# Designing a minibinder for bacterial TsaE

This site on TsaE, a bacterial tRNA threonylcarbamoyladenosine biosynthesis protein, poses a problem of mixed chemistry. Hydrophobic side chains, charged groups and exposed backbone lie close together, and a helical binder of 67 residues must find a way to fit against them.

Target sequence: MRVFSSSEEETLKIGELIGRNLRGAEVICLIGPLGAGKTTLIRGIAKGMGLLEGYQVRSPTFTLINEYPTEKGLLIHADLYRVKELDLEEFMGRGVLVVEWGEGLQVCTCTIRIEIWQEGRVLDFSECEELATALSYGKAC

Starting binder: NQQEMKEKFKEEAEKYKEEYSGNVEAIIIELSKLYLKIARKATPKERDEYEEFVEELVEELLEEAER

In silico complex, binder last:
Amino acid sequence: MRVFSSSEEETLKIGELIGRNLRGAEVICLIGPLGAGKTTLIRGIAKGMGLLEGYQVRSPTFTLINEYPTEKGLLIHADLYRVKELDLEEFMGRGVLVVEWGEGLQVCTCTIRIEIWQEGRVLDFSECEELATALSYGKAC
Amino acid sequence: NQQEMKEKFKEEAEKYKEEYSGNVEAIIIELSKLYLKIARKATPKERDEYEEFVEELVEELLEEAER
């Protein structure tokens, strides 16, 4: 399933819908070029999971990993842009792990590819079919 | 306090530079582990400040490695 987003706000809303449908132990790998909206999508995911007040999601490009408490449990945000050999095993099963730049990681249970298309973005859920199904039903609201 | 924590990150960064000599990736990983341990016990505002400290240190490391 491919979903078009025409704006940062739509990307946030798609992320929010994702976050509402997470079960609490997924490993979501986000693939796309710089500026594609990976971190914007994760901000939406955090909101959909019920990010606790006072916390703000920021790309951990330099810290590599940030952890965020949510109503649905821990959101662990990793960024592998600068460091490819980061050991993520210790985070498995502790919450939802979302990995930016996680191309080819064996730990991914769901991969979302974001392309820049015309004046928007295309989010490709082909490697994330369980979540794609949930998103299709959510859009029927 | 903030200044003490900033000095702690700088101190540990120098130790990692000696231990991992020339392996910038390993130094960044160790700083990440240190940050995460400290951030887990910090308020949201303190975490934002500590993240900035680590960001500054990593930027300096990357610039030094490019010379």

All structures and binding changes here come from computation, and none has been checked by measurement. Each round modifies the best design so far and is compared with it. The binder meets the target through its second and third helices.

## The central strand and its flanking loops

What happens with D48K and E55W together? In the binder's third helix, D48 forms a salt bridge with target R58, and E55 rests against target F62.

Predicted binding is much weaker, and the pair is discarded. The variant cannot be placed reliably on the target. Lysine may repel R58, or tryptophan may be too bulky, but their effects cannot be separated.

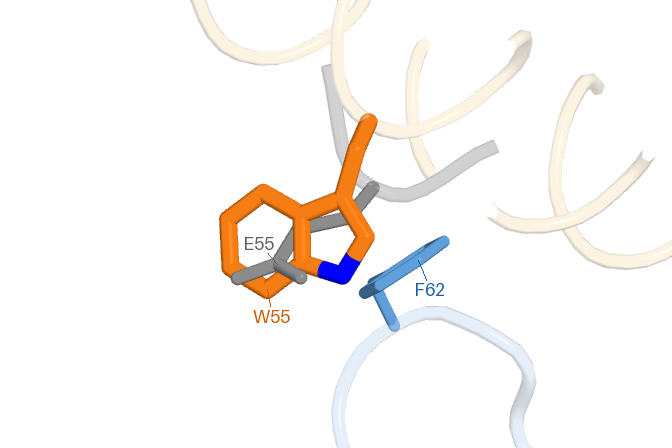
Binder E55W near target F62, with the old side chain in gray, the new one in orange and target residues in blue. Only one of the repeated predictions is pictured each time, with dashes for its possible hydrogen bonds; the text counts only contacts that most of the models share.

How does S32I fare? Binder S32, in the second helix, hydrogen-bonds to the backbone of target T63 and touches L64.

The replacement is predicted to be very damaging and is dropped. Isoleucine reaches target T63, L64 and I65 but cannot make the hydrogen bond. Binder Y35 and V54 lose T63, while Y35 and R47 gain bonds to target N66. The branched side chain probably disturbs a close fit that suits a small hydroxyl group.

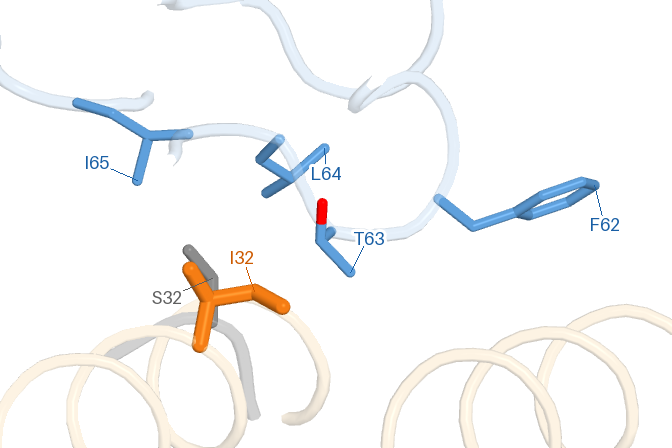
Binder S32I beside target F62, T63, L64 and I65.

What does R47S do? Binder R47, in the third helix, lies against target Y55 and hydrogen-bonds to the backbone of E67.

Predicted affinity is far lower, so arginine stays. Serine makes no lasting contact with the target, apparently being too short to span the gap.

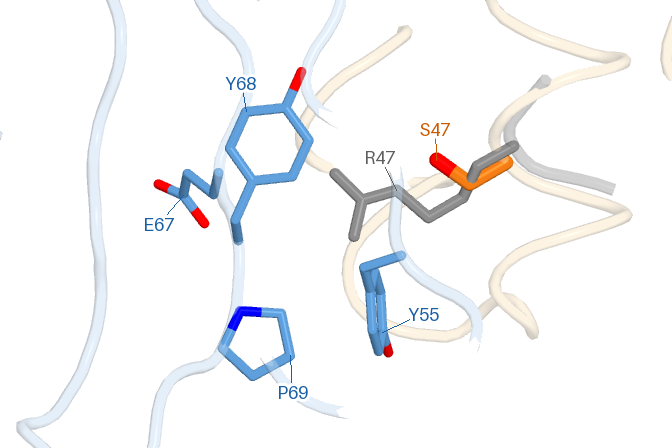
Binder R47S with target Y55, E67, Y68 and P69.

What follows from L36F? Binder L36, in the second helix, sits among target I65, E67 and F91.

This is expected to hurt badly, and leucine remains. No dependable bound arrangement emerges, so the cause is uncertain. A rigid ring may not fit the space that leucine fills.

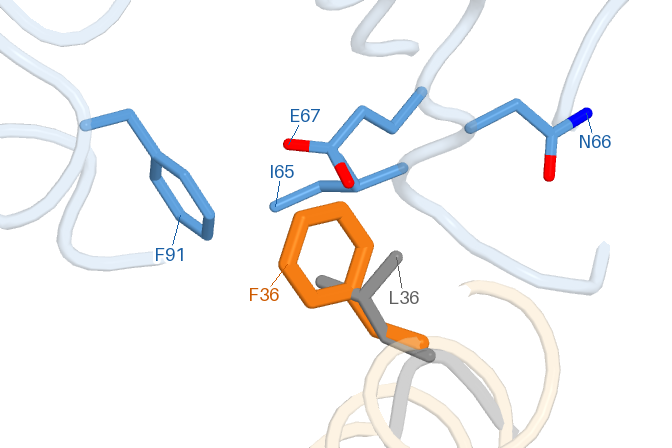
Binder L36F near target I65, N66, E67 and F91.

## Around target F62 and V83

What is the effect of I28Q? Binder I28, in the second helix, makes hydrophobic contact with target L64 and V83.

Predicted binding is stronger, and this becomes the best design so far. Glutamine keeps L64, gives up V83 and hydrogen-bonds to the backbone of target T61 and F62. Its amide likely satisfies exposed backbone groups that isoleucine cannot.

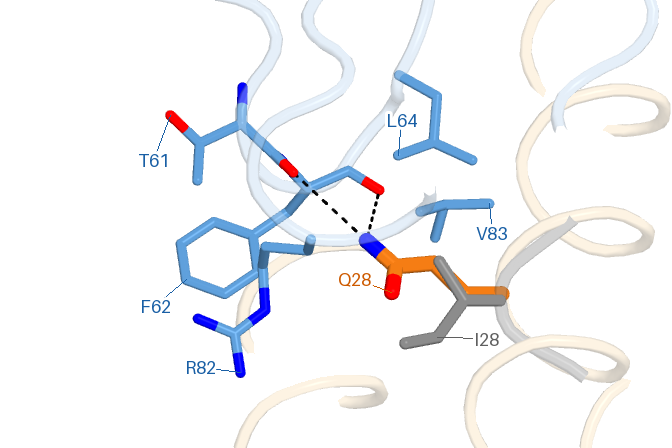
Binder I28Q among target T61, F62, L64, R82 and V83.

How does the design respond to E25W? Binder E25, earlier in the same helix, touches target V83.

The replacement is predicted to diminish binding sharply and is set aside. Tryptophan still touches V83 and finds no new partner. The contacts do not explain so large a loss.

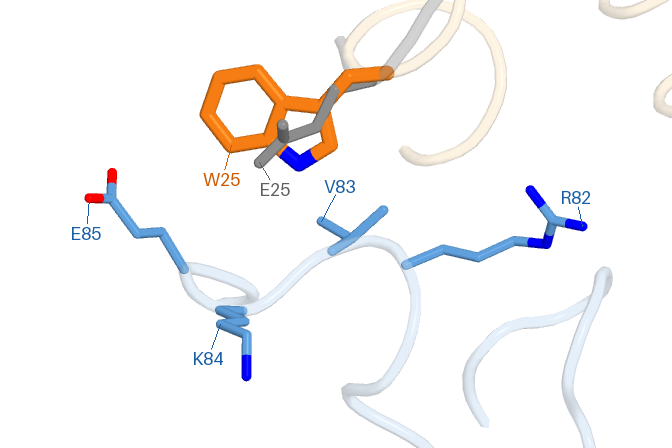
Binder E25W beside target R82, V83, K84 and E85.

What comes of combining L36I and V58A? Binder L36 contacts target I65, E67 and F91, while binder V58, in the third helix, meets target F62.

Predicted affinity is lower, and neither is kept. Isoleucine retains I65 and F91 but loses E67, and alanine still reaches F62. Binder Q28 also loses its backbone bonds and its contact with target L64. Either replacement could have shifted the fit enough to unseat it.

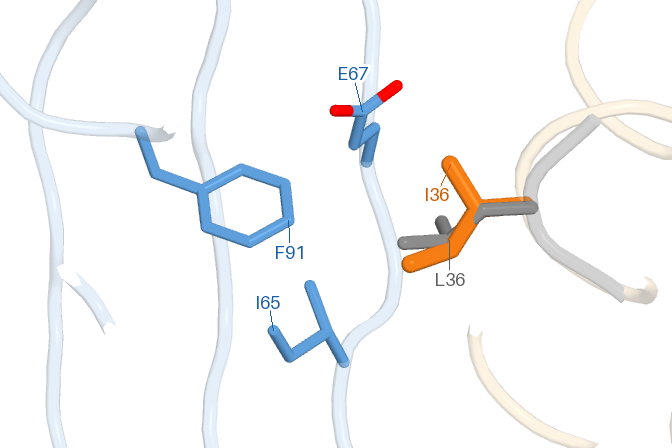
Binder L36I with target I65, E67 and F91.

How does Q28Y compare? Binder Q28 bonds to the backbone of target T61 and F62 and lies against L64.

Predicted binding is far weaker, so glutamine stays. Tyrosine keeps the T61 bond and touches target F62, L64 and V83, but loses the bond to F62. Binder I29 comes away from V83, while binder L62 gains contact with target F62. The added hydrophobic contact seems a poor substitute for the amide's fit to the backbone.

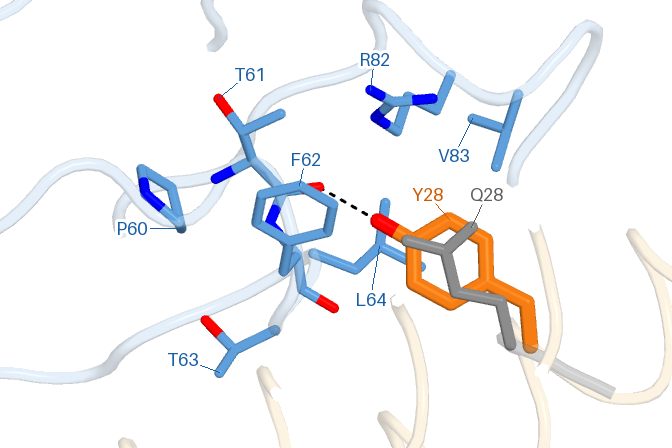
Binder Q28Y near target P60, T61, F62, T63, L64, R82 and V83.

## Along the target loop from G54 to T63

What does P44A change? Binder P44, near the start of the third helix, rests on target G54 and Y55.

The replacement is predicted to be tolerated, with binding about the same, and is not adopted. Alanine meets the same residues, suggesting that a small nonpolar side chain is enough here.

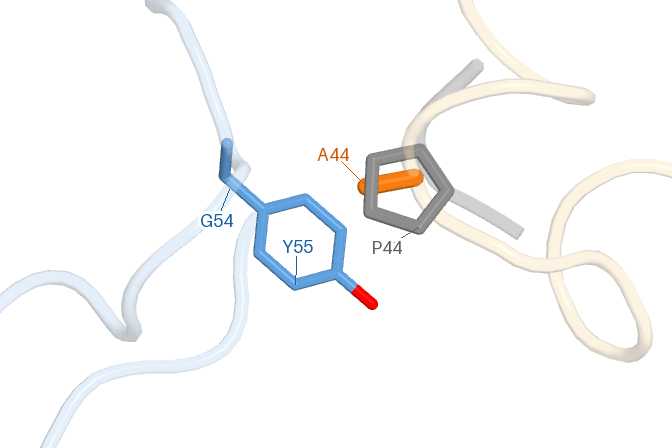
Binder P44A against target G54 and Y55.

What happens when D48G accompanies V58F? Binder D48 pairs with the charge of target R58, and binder V58 touches target F62.

The combination is expected to hurt and is left behind. Glycine only grazes R58, while phenylalanine contacts target F62 and R82. Binder Q28 gains target V83, and binder L36 loses I65. The missing salt bridge, glycine's flexibility or the ring's bulk could each contribute.

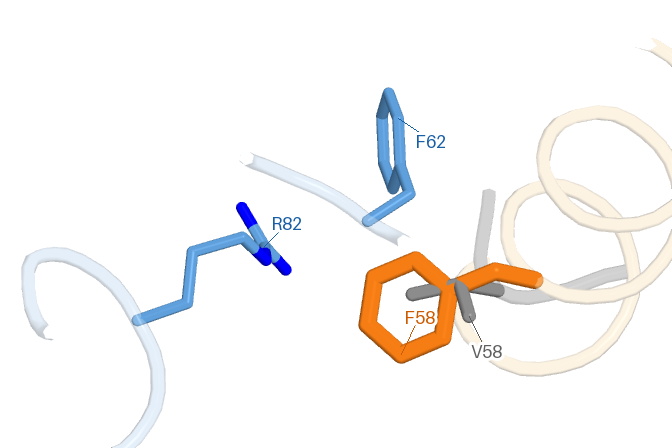
Binder V58F beside target F62 and R82.

How does E51Y perform? In the best design so far, binder E51, midway along the third helix, touches only target T63.

Predicted affinity is essentially unchanged, and glutamate stays. Tyrosine contacts target R58, S59 and T63 and bonds to the S59 backbone. Binder E52 gains a salt bridge with R58, and binder L62 reaches target F62. Why these additions bring no net gain is unclear.

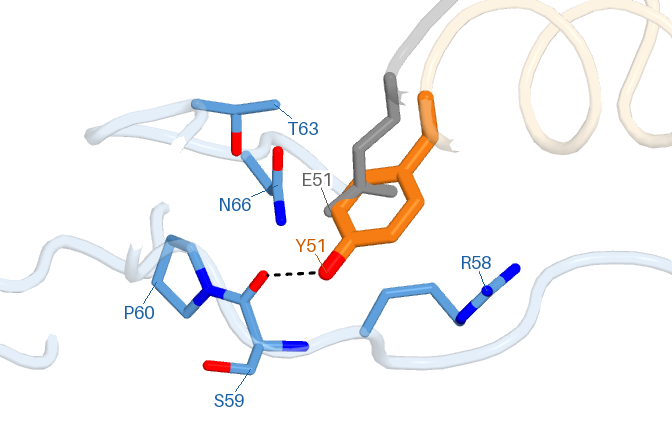
Binder E51Y among target R58, S59, P60, T63 and N66.

What about K6R with E51Q? Binder K6, in the first helix, has no persistent target contact, and E51 rests on target T63.

The pair is predicted to boost binding, and both are carried forward. R6 remains away from the target. Q51 touches target R58 and T63 and hydrogen-bonds to N66 and the S59 backbone, while binder E52 and E55 gain salt bridges with R58. Tyrosine also reached S59, so the link to N66 may be what matters, although a contribution from K6R cannot be excluded.

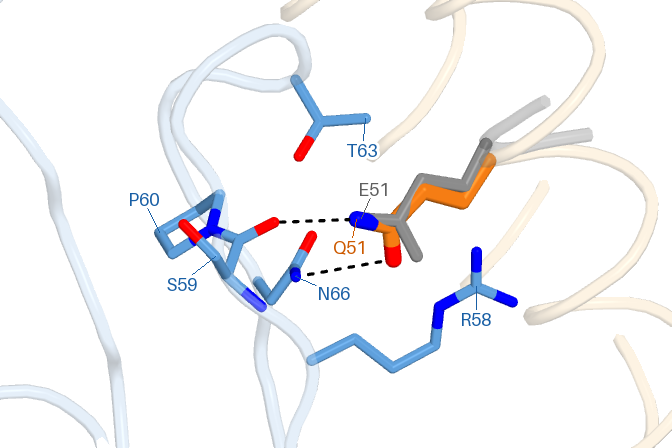
Binder E51Q with target R58, S59, P60, T63 and N66.

## The two ends of the interface

What results from Q28L and L62K? Binder Q28 bonds to the backbone of target T61 and F62, and binder L62, late in the third helix, lies against target R82.

Together they are predicted to be severely damaging, and both are dropped. The modelled complex is too uncertain to give contacts. Leucine cannot make glutamine's bonds, and lysine would bring positive charge toward R82, so either could be responsible.

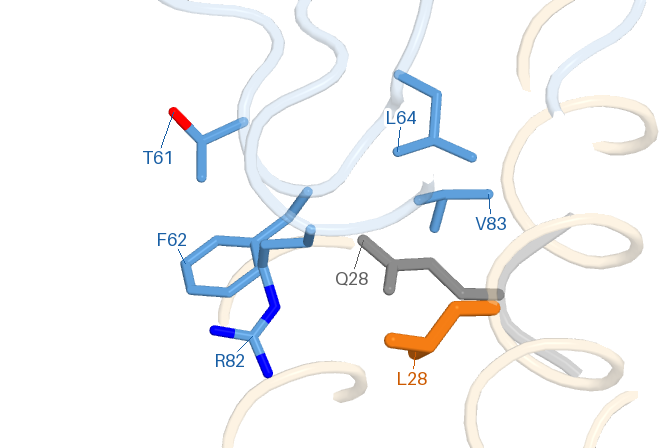
Binder Q28L, overlaid on the earlier design's pose, with target T61, F62, L64, R82 and V83.

How do I29V and E55V fare together? Binder I29, in the second helix, touches target V83. Binder E55 meets target F62 and now forms a salt bridge with R58.

Predicted binding is weaker, and the pair is not retained. The valines keep V83 and F62, respectively, but binder positions 52 and 55 lose their bridges to R58, and Q51 loses its bond to target N66. A loosened polar network is a plausible cause, though neither replacement is isolated.

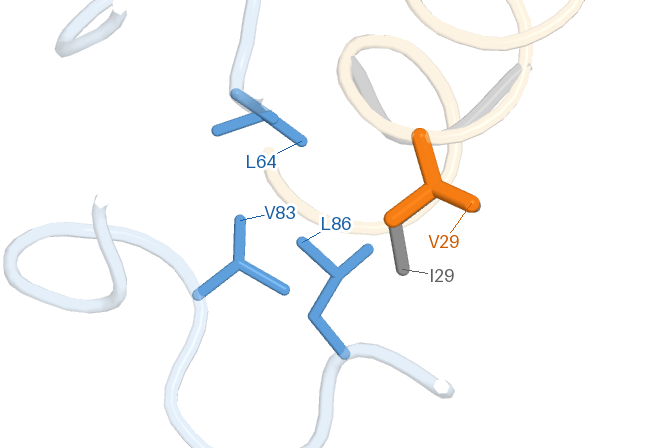
Binder I29V near target L64, V83 and L86.

What is the result of R40S with P44G? Binder R40, late in the second helix, forms a salt bridge with target E67 while lying near the like charge of R94. Binder P44 covers target G54 and Y55.

Predicted affinity falls steeply, and both original residues stay. Serine has no stable target contact, and glycine scarcely meets G54 and Y55. The lost salt bridge, the lost nonpolar contact or both may account for it.

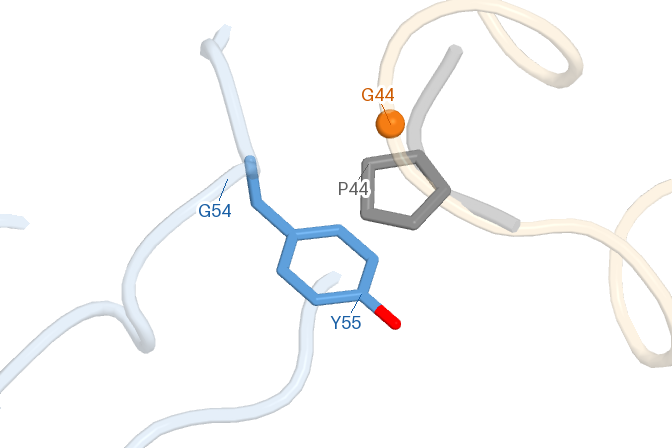
Binder P44G beside target G54 and Y55.

What do R47M and L62D do together? Binder R47 touches target Y55 and bonds to the E67 backbone, while binder L62 rests against target R82.

The combination is predicted to be advantageous, and both are kept. Methionine gives up the backbone bond but lies against target Y55, N66 and Y68, and aspartate forms a salt bridge with R82. Binder Q28 also bonds to R82 and E25 regains a bond to the target K84 backbone, though E55 loses its bridge to R58. Methionine plausibly supplies the reach that serine lacked, and aspartate complements R82, but the credit cannot be divided.

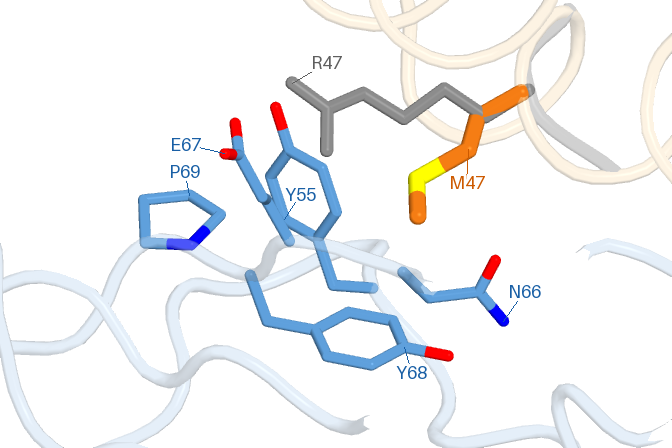
Binder R47M among target Y55, N66, E67, Y68 and P69.

## The whole interface

The best design overall carries K6R, I28Q, R47M, E51Q and L62D, and its predicted binding is far stronger than that of the starting binder.

Final binder: NQQEMREKFKEEAEKYKEEYSGNVEAIQIELSKLYLKIARKATPKEMDEYQEFVEELVEELDEEAER

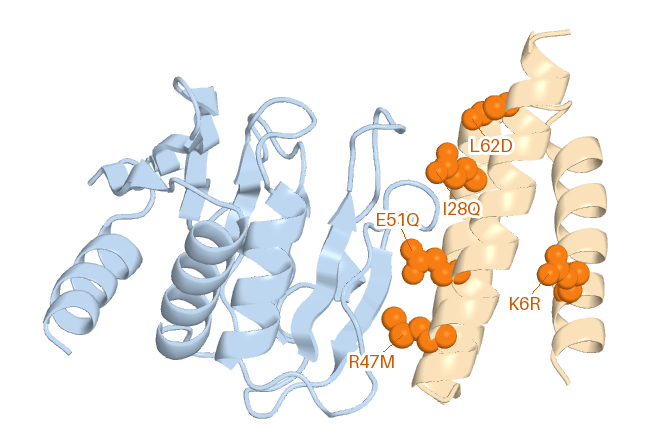
The final complex, with the target in pale blue, the binder in pale orange and side chains that differ from the start as orange spheres.

The predictions favor polar side chains that fit the target's exposed backbone: glutamine at binder position 28 for T61 and F62, and serine at 32 for T63. They also favor leucine at 36 against target I65 and F91, a long side chain at 47 reaching Y55, a small nonpolar one at 44, and the original glutamate at 25.

With support only from combined replacements, they favor glutamine at binder position 51, aspartate at 48 and 62 facing target R58 and R82, arginine at 40 facing E67, and the original E55 and V58 around target F62.

They disfavor aromatic bulk at binder positions 25, 28 and 36, isoleucine at 32 and serine at 47. Less certainly, they disfavor lysine opposite the target's arginines and glycine at 44 or 48. In these models, matching the target's shape and polar groups counts for more than adding contact area.